# Side-chain changes in a minibinder against a Vitrella PARP domain

A surface made mostly of loops poses a particular chemical problem: its backbone amides and carbonyls need hydrogen-bond partners when water is displaced, while its nonpolar side chains need close packing. Here that surface belongs to a PARP catalytic domain-containing protein from Vitrella brassicaformis, and the binder is a helical miniprotein of 88 residues. All structures and binding outcomes below are computed, not measured.

Target sequence: MLQTRGCRVPGCKTKHRRHYCRLCGDEDSDHWASECTHPGSFTLYHQTDLPSGQAIASGRNMKRGTGGIVGGGIYFAASEQITMGKAHHRGCMIEARVYLGNILQVSALWPGQYTFDSLTGSGYDSVHVIGMPTGDEYIVYSQEQVRLRKIRDMATGREIPINHK

Starting binder: MSKEELIKILQKIAASPAFSIIFSSSGMTDKTAKLLAKFSEKYPKEWERIMQVFKEEYKKQMNKEVSDKEIKEKQKLLDKALEKLIKL

Predicted structure:
């Protein structure tokens, strides 16, 4: 039904091929940002060192942190600039589409309250940490929630090709 | 060392450029996270003040580079001070 019919966006003649929703960050969006009702996925950023970024580009899963305010997970920021105040390992910028789904919001004032097992049993898919002076953090616990978009060597500005399989 | 002296050590660490790395997803160790959880539960007002110090000083020092050596040194001091405060 959906695949052969016109776009739901009024006046669209491209059948979604030119729609880009900056809130979803999806190039194949069926809507403009002004019409966005999809709360599930966001374009988020993670900075690491160049060898780790190259390994991730070649197919290695992103490493879960060893700890953190909400336990071991895959941590993201809303912008590249925010990663500059947080990253221990630097030099490679990862831009990803991240499925956040049902988000649990927590305060940086309550560190250590959640783990992967706790989140899985609660019906939440991700954690959004507020109150960080360096900027908010977004945490997911499964590599399947992460779709790599761009990996960039920050020293040269060159994109590292991503092996999508 | 008194509670007050240990809290001042934490505030000094929170004011340093190293703390933004230590108190983040990429830098925070499991040990430190557990210590902070216990500390924040036992001393919630002191923890709020430490976070306010961090907020105020980070605005002044935003994007200041910090060495791995300084991060490791501050990390050890942080853990030791937290351990002592939890035992009080």

Each mutant of the binder is made from, and compared with, the reference, meaning the best design so far. Target residues are identified as such; all others belong to the binder.

## Mutant 1

Ser24Ala/Ala33Gly/Ala37Leu is predicted to weaken binding severely. In helix 2, Ser24 hydrogen-bonds to the backbone of target Lys86, whereas alanine lacks the hydroxyl and only grazes that residue. Positions 33 and 37 in helix 3 lose their faint contacts, and Trp47 stops packing against target Pro111. The missing hydrogen bond and a helix loosened by glycine could both contribute.

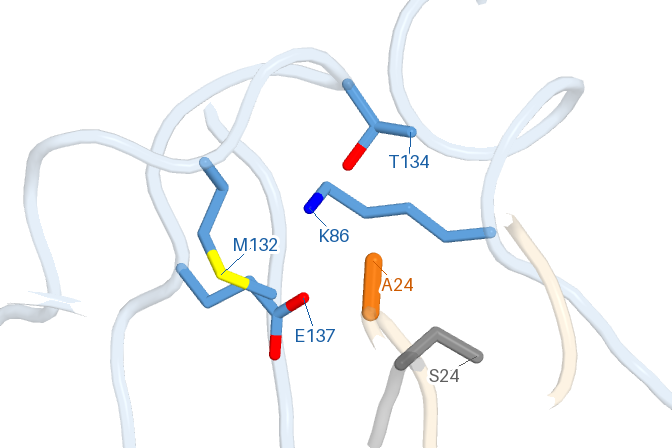
Ser24Ala, with the old side chain in gray, the new one in orange, and target Lys86, Met132, Thr134 and Glu137 in blue. In every panel, a dashed line is a polar contact in that particular model; a bond that most other predictions lack is treated as absent in the text.

## Mutant 2

Ser20Glu/Asp30His/Ser40Leu is far less likely to bind, by the model. No reliable placement emerges, so only the old contacts offer clues. Ser20 in helix 2 hydrogen-bonds to the backbone of target Gly85, while positions 30 and 40 in helix 3 are marginal. Glutamate may be too long and too charged to replace that hydroxyl, although the change is not tested alone.

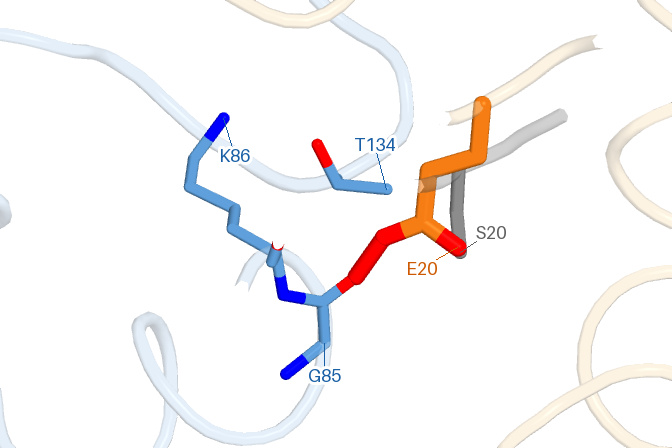
Ser20Glu beside target Gly85, Lys86 and Thr134.

## Mutant 3

Ile21Gly/Met28Gln/Ala33Asp is predicted to be highly damaging, and its docking is uncertain. In the reference, Ile21 in helix 2 lies against target Lys86, Ala87 and His88, and the loop residue Met28 covers target Gly68 and Ile69. Removing one hydrophobic side chain and making the other polar probably sacrifices packing on both loops. Asp33 also adds charge where alanine brushes target Gly68.

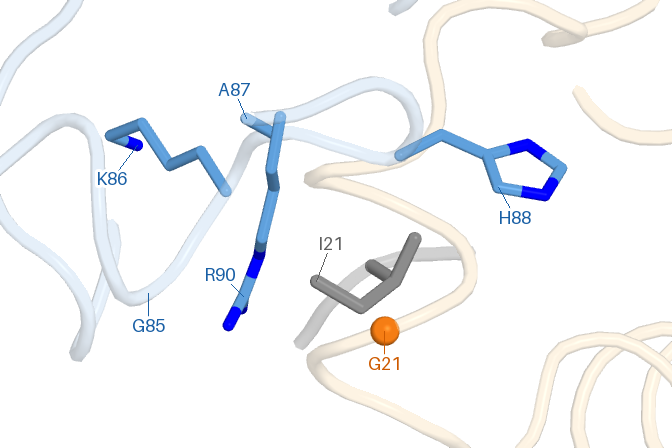
Ile21Gly, laid onto the earlier design's pose, with target Lys86, Ala87 and His88.

## Mutant 4

For Thr29Lys/Phe54Met/Lys55Ile, the prediction is a large impairment of binding. The loop residue Thr29 only skims target Gly67 and Gly68, but Phe54 and Lys55 in helix 4 both rest on target Pro133. Aromatic rings stack well on proline, so losing phenylalanine is a plausible cause, though the mutant yields no dependable complex to examine.

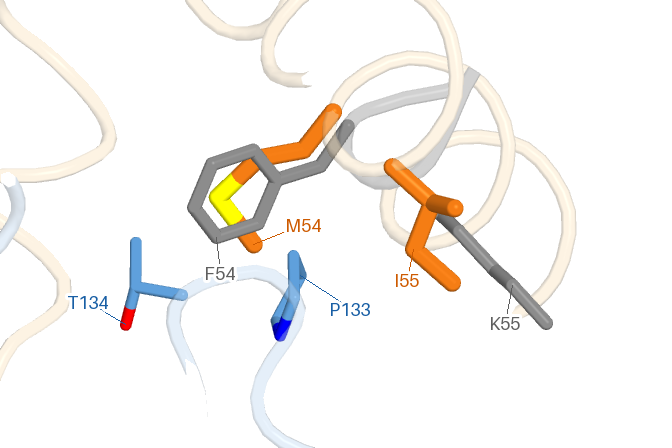
Phe54Met/Lys55Ile near target Pro133 and Thr134.

## Mutant 5

Glu48Ile is predicted to be neutral. Glu48 in helix 4 hardly reaches target Leu109, and isoleucine makes no persistent contact, although Phe23 gains packing on target Pro111. Added hydrophobicity at this edge apparently finds nothing to bury. The change is not retained.

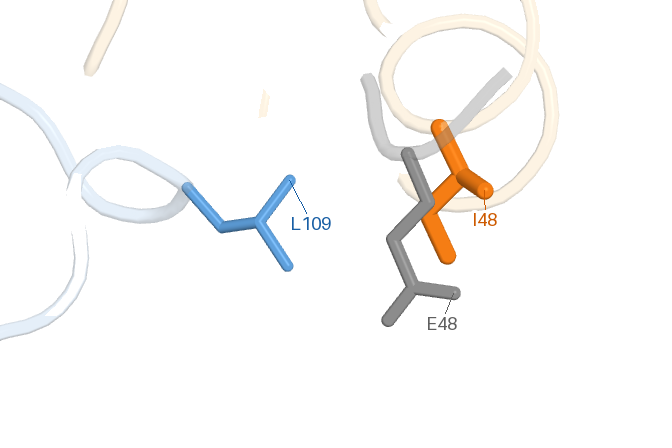
Glu48Ile next to target Leu109.

## Mutant 6

Ile71Asp is predicted to be strongly deleterious, leaving no convincing bound arrangement. Ile71 in helix 5 packs against target His88. Aspartate can pair with histidine in principle, but this single change suggests that the position needs nonpolar bulk, whether to cover the ring or to hold the binder's helices together.

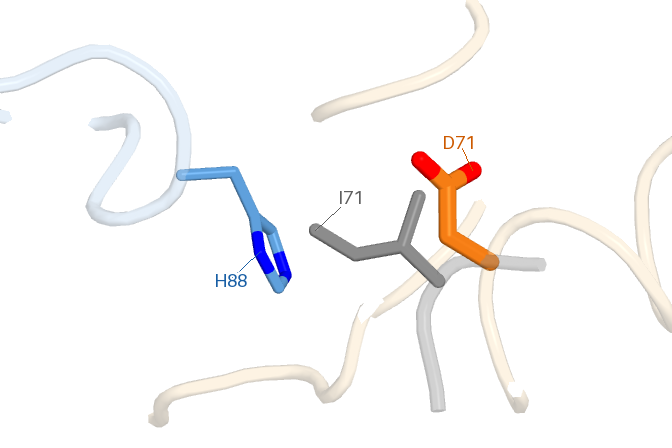
Ile71Asp beside target His88.

## Mutant 7

Ser20Gly/Leu36Ile/Phe54Tyr makes binding much less likely, by the model, and the binder cannot be placed with confidence. Glycine removes the hydroxyl that bonds to target Gly85. The other changes introduce β-branching in helix 3, against target Pro111, and a hydroxyl on the ring facing target Pro133. Their effects cannot be separated. The starting design is still the reference.

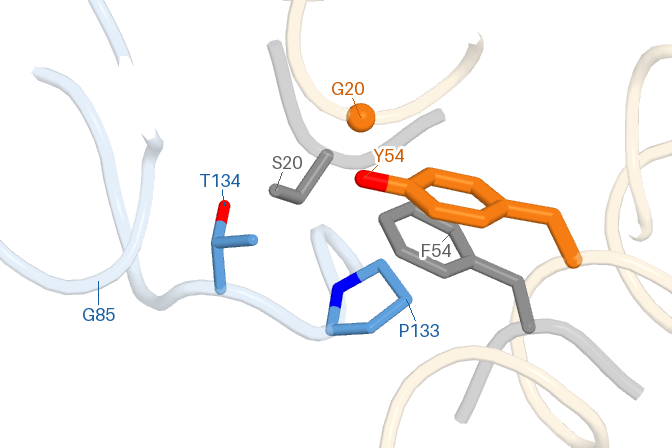
Phe54Tyr and Ser20Gly with target Gly85, Pro133 and Thr134.

## Mutant 8

Gln11Glu/Ala33Arg is predicted to improve binding. Position 11 in helix 1 has no lasting target contact in either form. Ala33 merely brushes target Gly68, whereas arginine reaches far enough to pack on target Ile69 and Gly112. Bridging these loops is the likelier source of the gain, though an indirect effect of Glu11 is possible. This mutant becomes the reference.

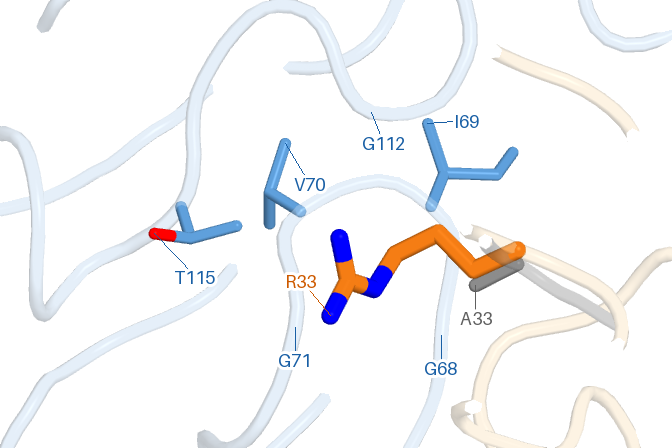
Ala33Arg among target Gly68, Ile69, Val70 and Gly112.

## Mutant 9

Phe23Tyr is predicted to be beneficial. Phe23 in helix 2 sits against target Ile69, Ala108 and Met132. Tyrosine keeps the packing on target Ile69 and Met132, extends it to target Pro111, and hydrogen-bonds to the backbone of target Ala108. The hydroxyl seems to satisfy a polar group at the rim of a hydrophobic patch. Tyr23 is carried forward.

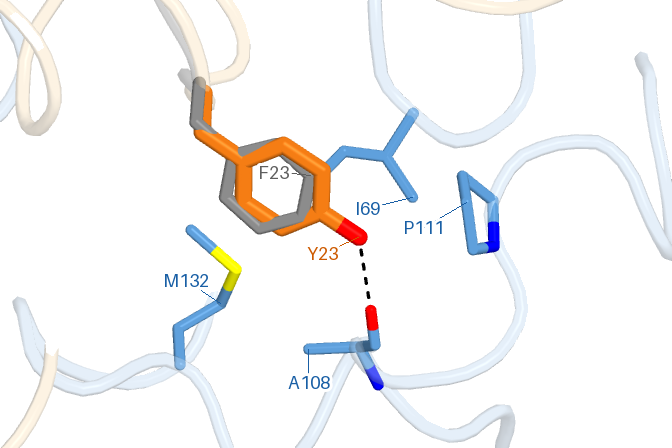
Phe23Tyr with target Ile69, Ala108, Pro111 and Met132.

## Mutant 10

Ser24Gly/Ser25Gly/Tyr58Phe is predicted to strengthen binding. Gly24 gives up the serine hydroxyl but bonds through its own backbone to target Lys86 and Thr134, and Ser26 gains a backbone-to-backbone bond with target Lys86. In the loop, Gly25 loses the serine's packing on target Tyr75 and its bond to target Glu137. In helix 4, Phe58 preserves the tyrosine's contacts, while Met51 gains one with target Pro133.

The glycines may let the main chain approach more closely, which would explain why Gly24 can compensate for the hydroxyl where Ala24 does not. All three changes enter the reference.

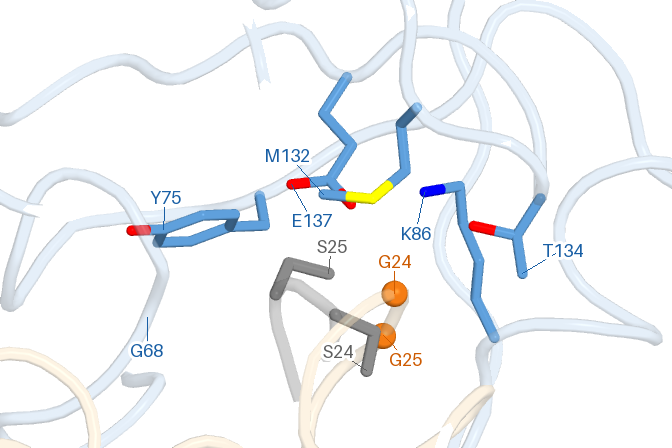
Ser24Gly/Ser25Gly near target Tyr75, Lys86, Thr134 and Glu137.

## Mutant 11

Asp30Glu/Phe58Tyr/Met62Ala is predicted to be advantageous. Asp30 only grazes target Thr66, whereas the longer glutamate packs on it and forms a hydrogen bond. Arg33 also gains bonds to the backbone of target Thr66 and Gly68. The restored Tyr58 keeps target Pro133 and Thr134 but leaves target Gly85, and Met51 loses target Pro133. Loop position 62 has no stable contact before or after. The new polar network is a reasonable, though unisolated, explanation, and this mutant is the new reference.

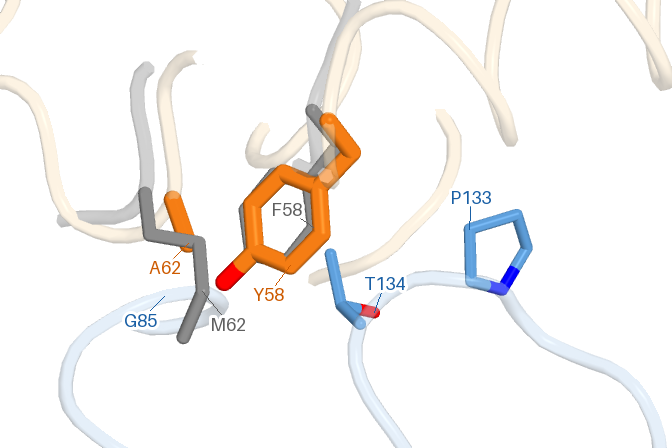
Phe58Tyr/Met62Ala with target Gly85, Pro133 and Thr134.

## Mutant 12

Arg33Phe is predicted to impair binding. Phenylalanine packs broadly, including on target Ile69, Val70 and Gly112, but cannot reproduce arginine's hydrogen bonds to target Gln113 and the backbone of target Thr66 and Gly68. The bonds from Glu30 to target Thr66 and from Met28 to target Gly68 also disappear. Polar anchoring appears to be worth more here than extra nonpolar contact.

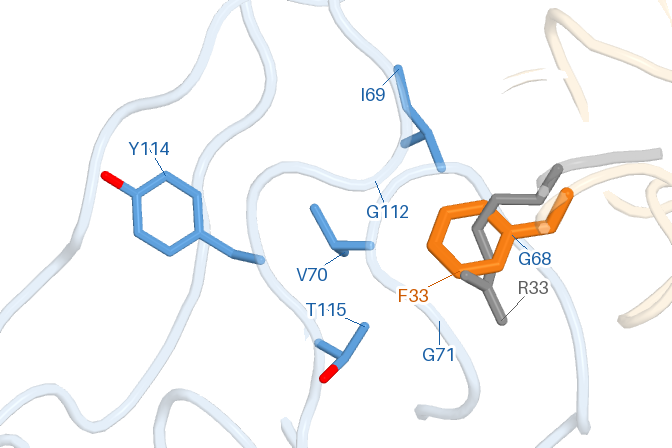
Arg33Phe among target Gly68, Ile69, Val70, Gly71 and Gly112.

## Mutant 13

Leu36Phe/Glu48Asp/Tyr58Lys is less likely to bind, by the model. Phe36 firms up a faint contact with target Pro111, Asp48 stays peripheral, and Lys58 still lies on target Pro133 and Thr134. However, Ser20 and Glu30 lose their hydrogen bonds to target Gly85 and Thr66. A bulkier residue at 36 may shift the binder, or lysine may cover the proline less well than a ring does.

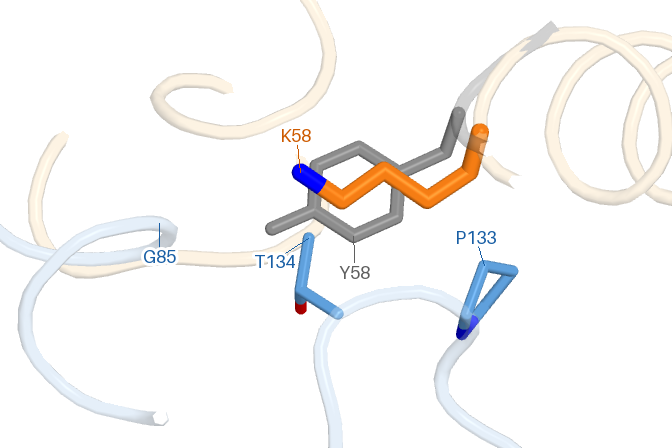
Tyr58Lys with target Gly85, Pro133 and Thr134.

## Mutant 14

With Lys55Leu/Asn63Gly, binding is predicted to weaken. Leucine maintains the contact with target Pro133. In the reference, the loop residue Asn63 packs on target Met84 and hydrogen-bonds to the backbone of target Gly85, and glycine does neither. Glu30 also detaches from target Thr66. These losses seem to outweigh new packing around target Pro111.

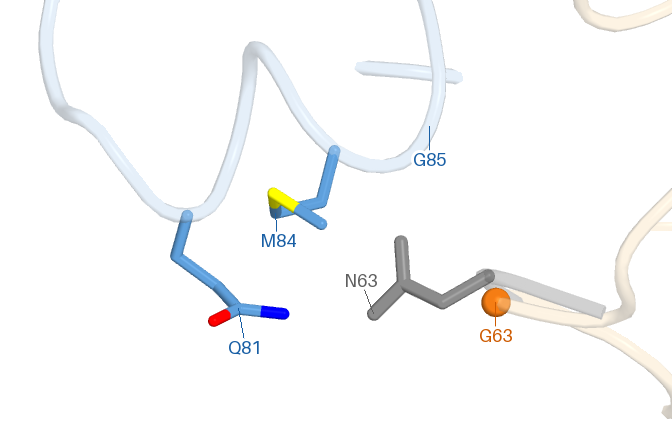
Asn63Gly near target Gln81, Met84 and Gly85.

## Mutant 15

Gly25Ala/Glu48Asp is predicted to be severely damaging. Ala25 gains packing on target Tyr75, but Gly24 loses its backbone bonds to target Lys86 and Thr134. Asp48, like glutamate, hardly meets target Leu109. The added methyl probably disturbs the loop conformation that Gly24 relies on, although aspartate could also destabilize helix 4.

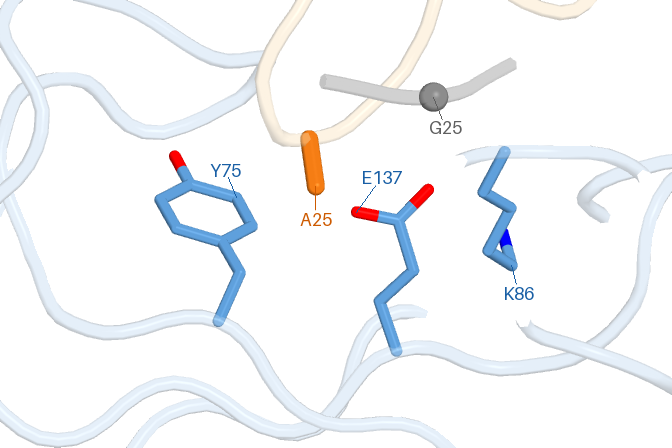
Gly25Ala with target Tyr75, Lys86 and Glu137.

## Mutant 16

Tyr23Phe/Glu30Pro is predicted to be deleterious. Phe23 loses the hydrogen bond to target Ala108 and the packing on target Pro111, while Pro30 touches target Thr66 without bonding to it. The backbone bonds of Gly24 and Ser26 are lost too, though Gly25 gains one to target Glu137. The result agrees with the preference for tyrosine in mutant 9, but proline may share responsibility.

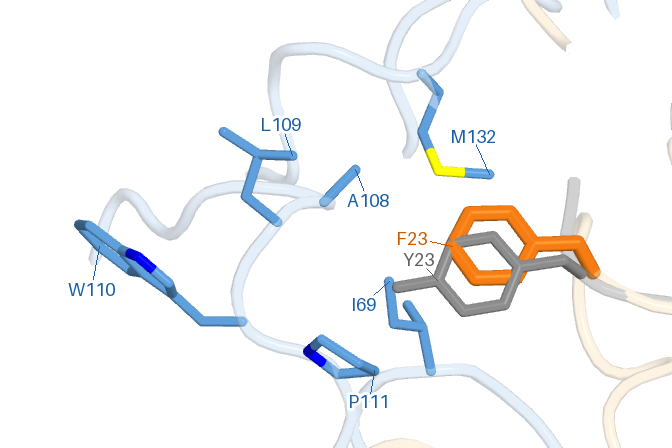
Tyr23Phe with target Ile69, Ala108, Pro111 and Met132.

## Final design

Mutant 11 is the best overall. It is far more likely to bind than the starting design, by the model, and its interface is predicted with confidence. Its net changes are Gln11Glu/Phe23Tyr/Ser24Gly/Ser25Gly/Asp30Glu/Ala33Arg/Met62Ala.

Final binder: MSKEELIKILEKIAASPAFSIIYGGSGMTEKTRKLLAKFSEKYPKEWERIMQVFKEEYKKQANKEVSDKEIKEKQKLLDKALEKLIKL

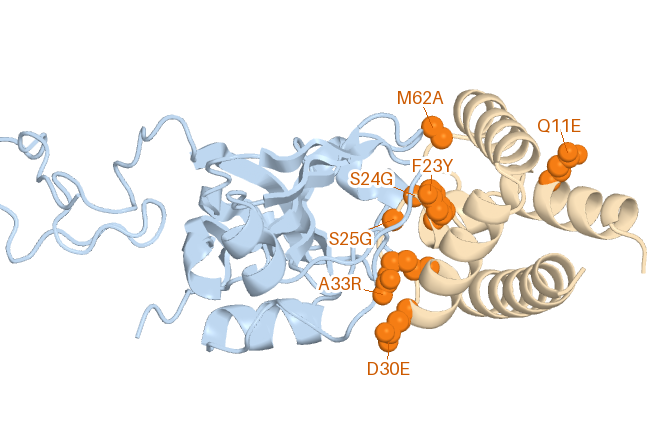
The final complex, with the target in pale blue, the binder in pale orange, and side chains that differ from the start as orange spheres.

## What the target wants from a binder

The predictions favor hydrogen bonds to the target's loop backbone, supported by hydrophobic packing. Single changes give the clearest evidence: tyrosine at 23 to pack and bond beside target Ala108, arginine at 33 to anchor the loop around target Gly68, and nonpolar isoleucine at 71 against target His88.

Combined changes suggest keeping glycines at 24 and 25 near target Lys86, glutamate at 30 to reach target Thr66, and the small polar Ser20 and Asn63 at target Gly85. They also support hydrophobic Ile21 and Met28, and aromatic rings at 54 and 58 over target Pro133.

The predictions argue against placing charge at 71, stripping side chains from packing positions, or adding even a methyl to the glycine pair. Trading hydrogen bonds for more packing is also disfavored, as mutants 12 to 15 all gain nonpolar contacts yet are predicted to bind less well.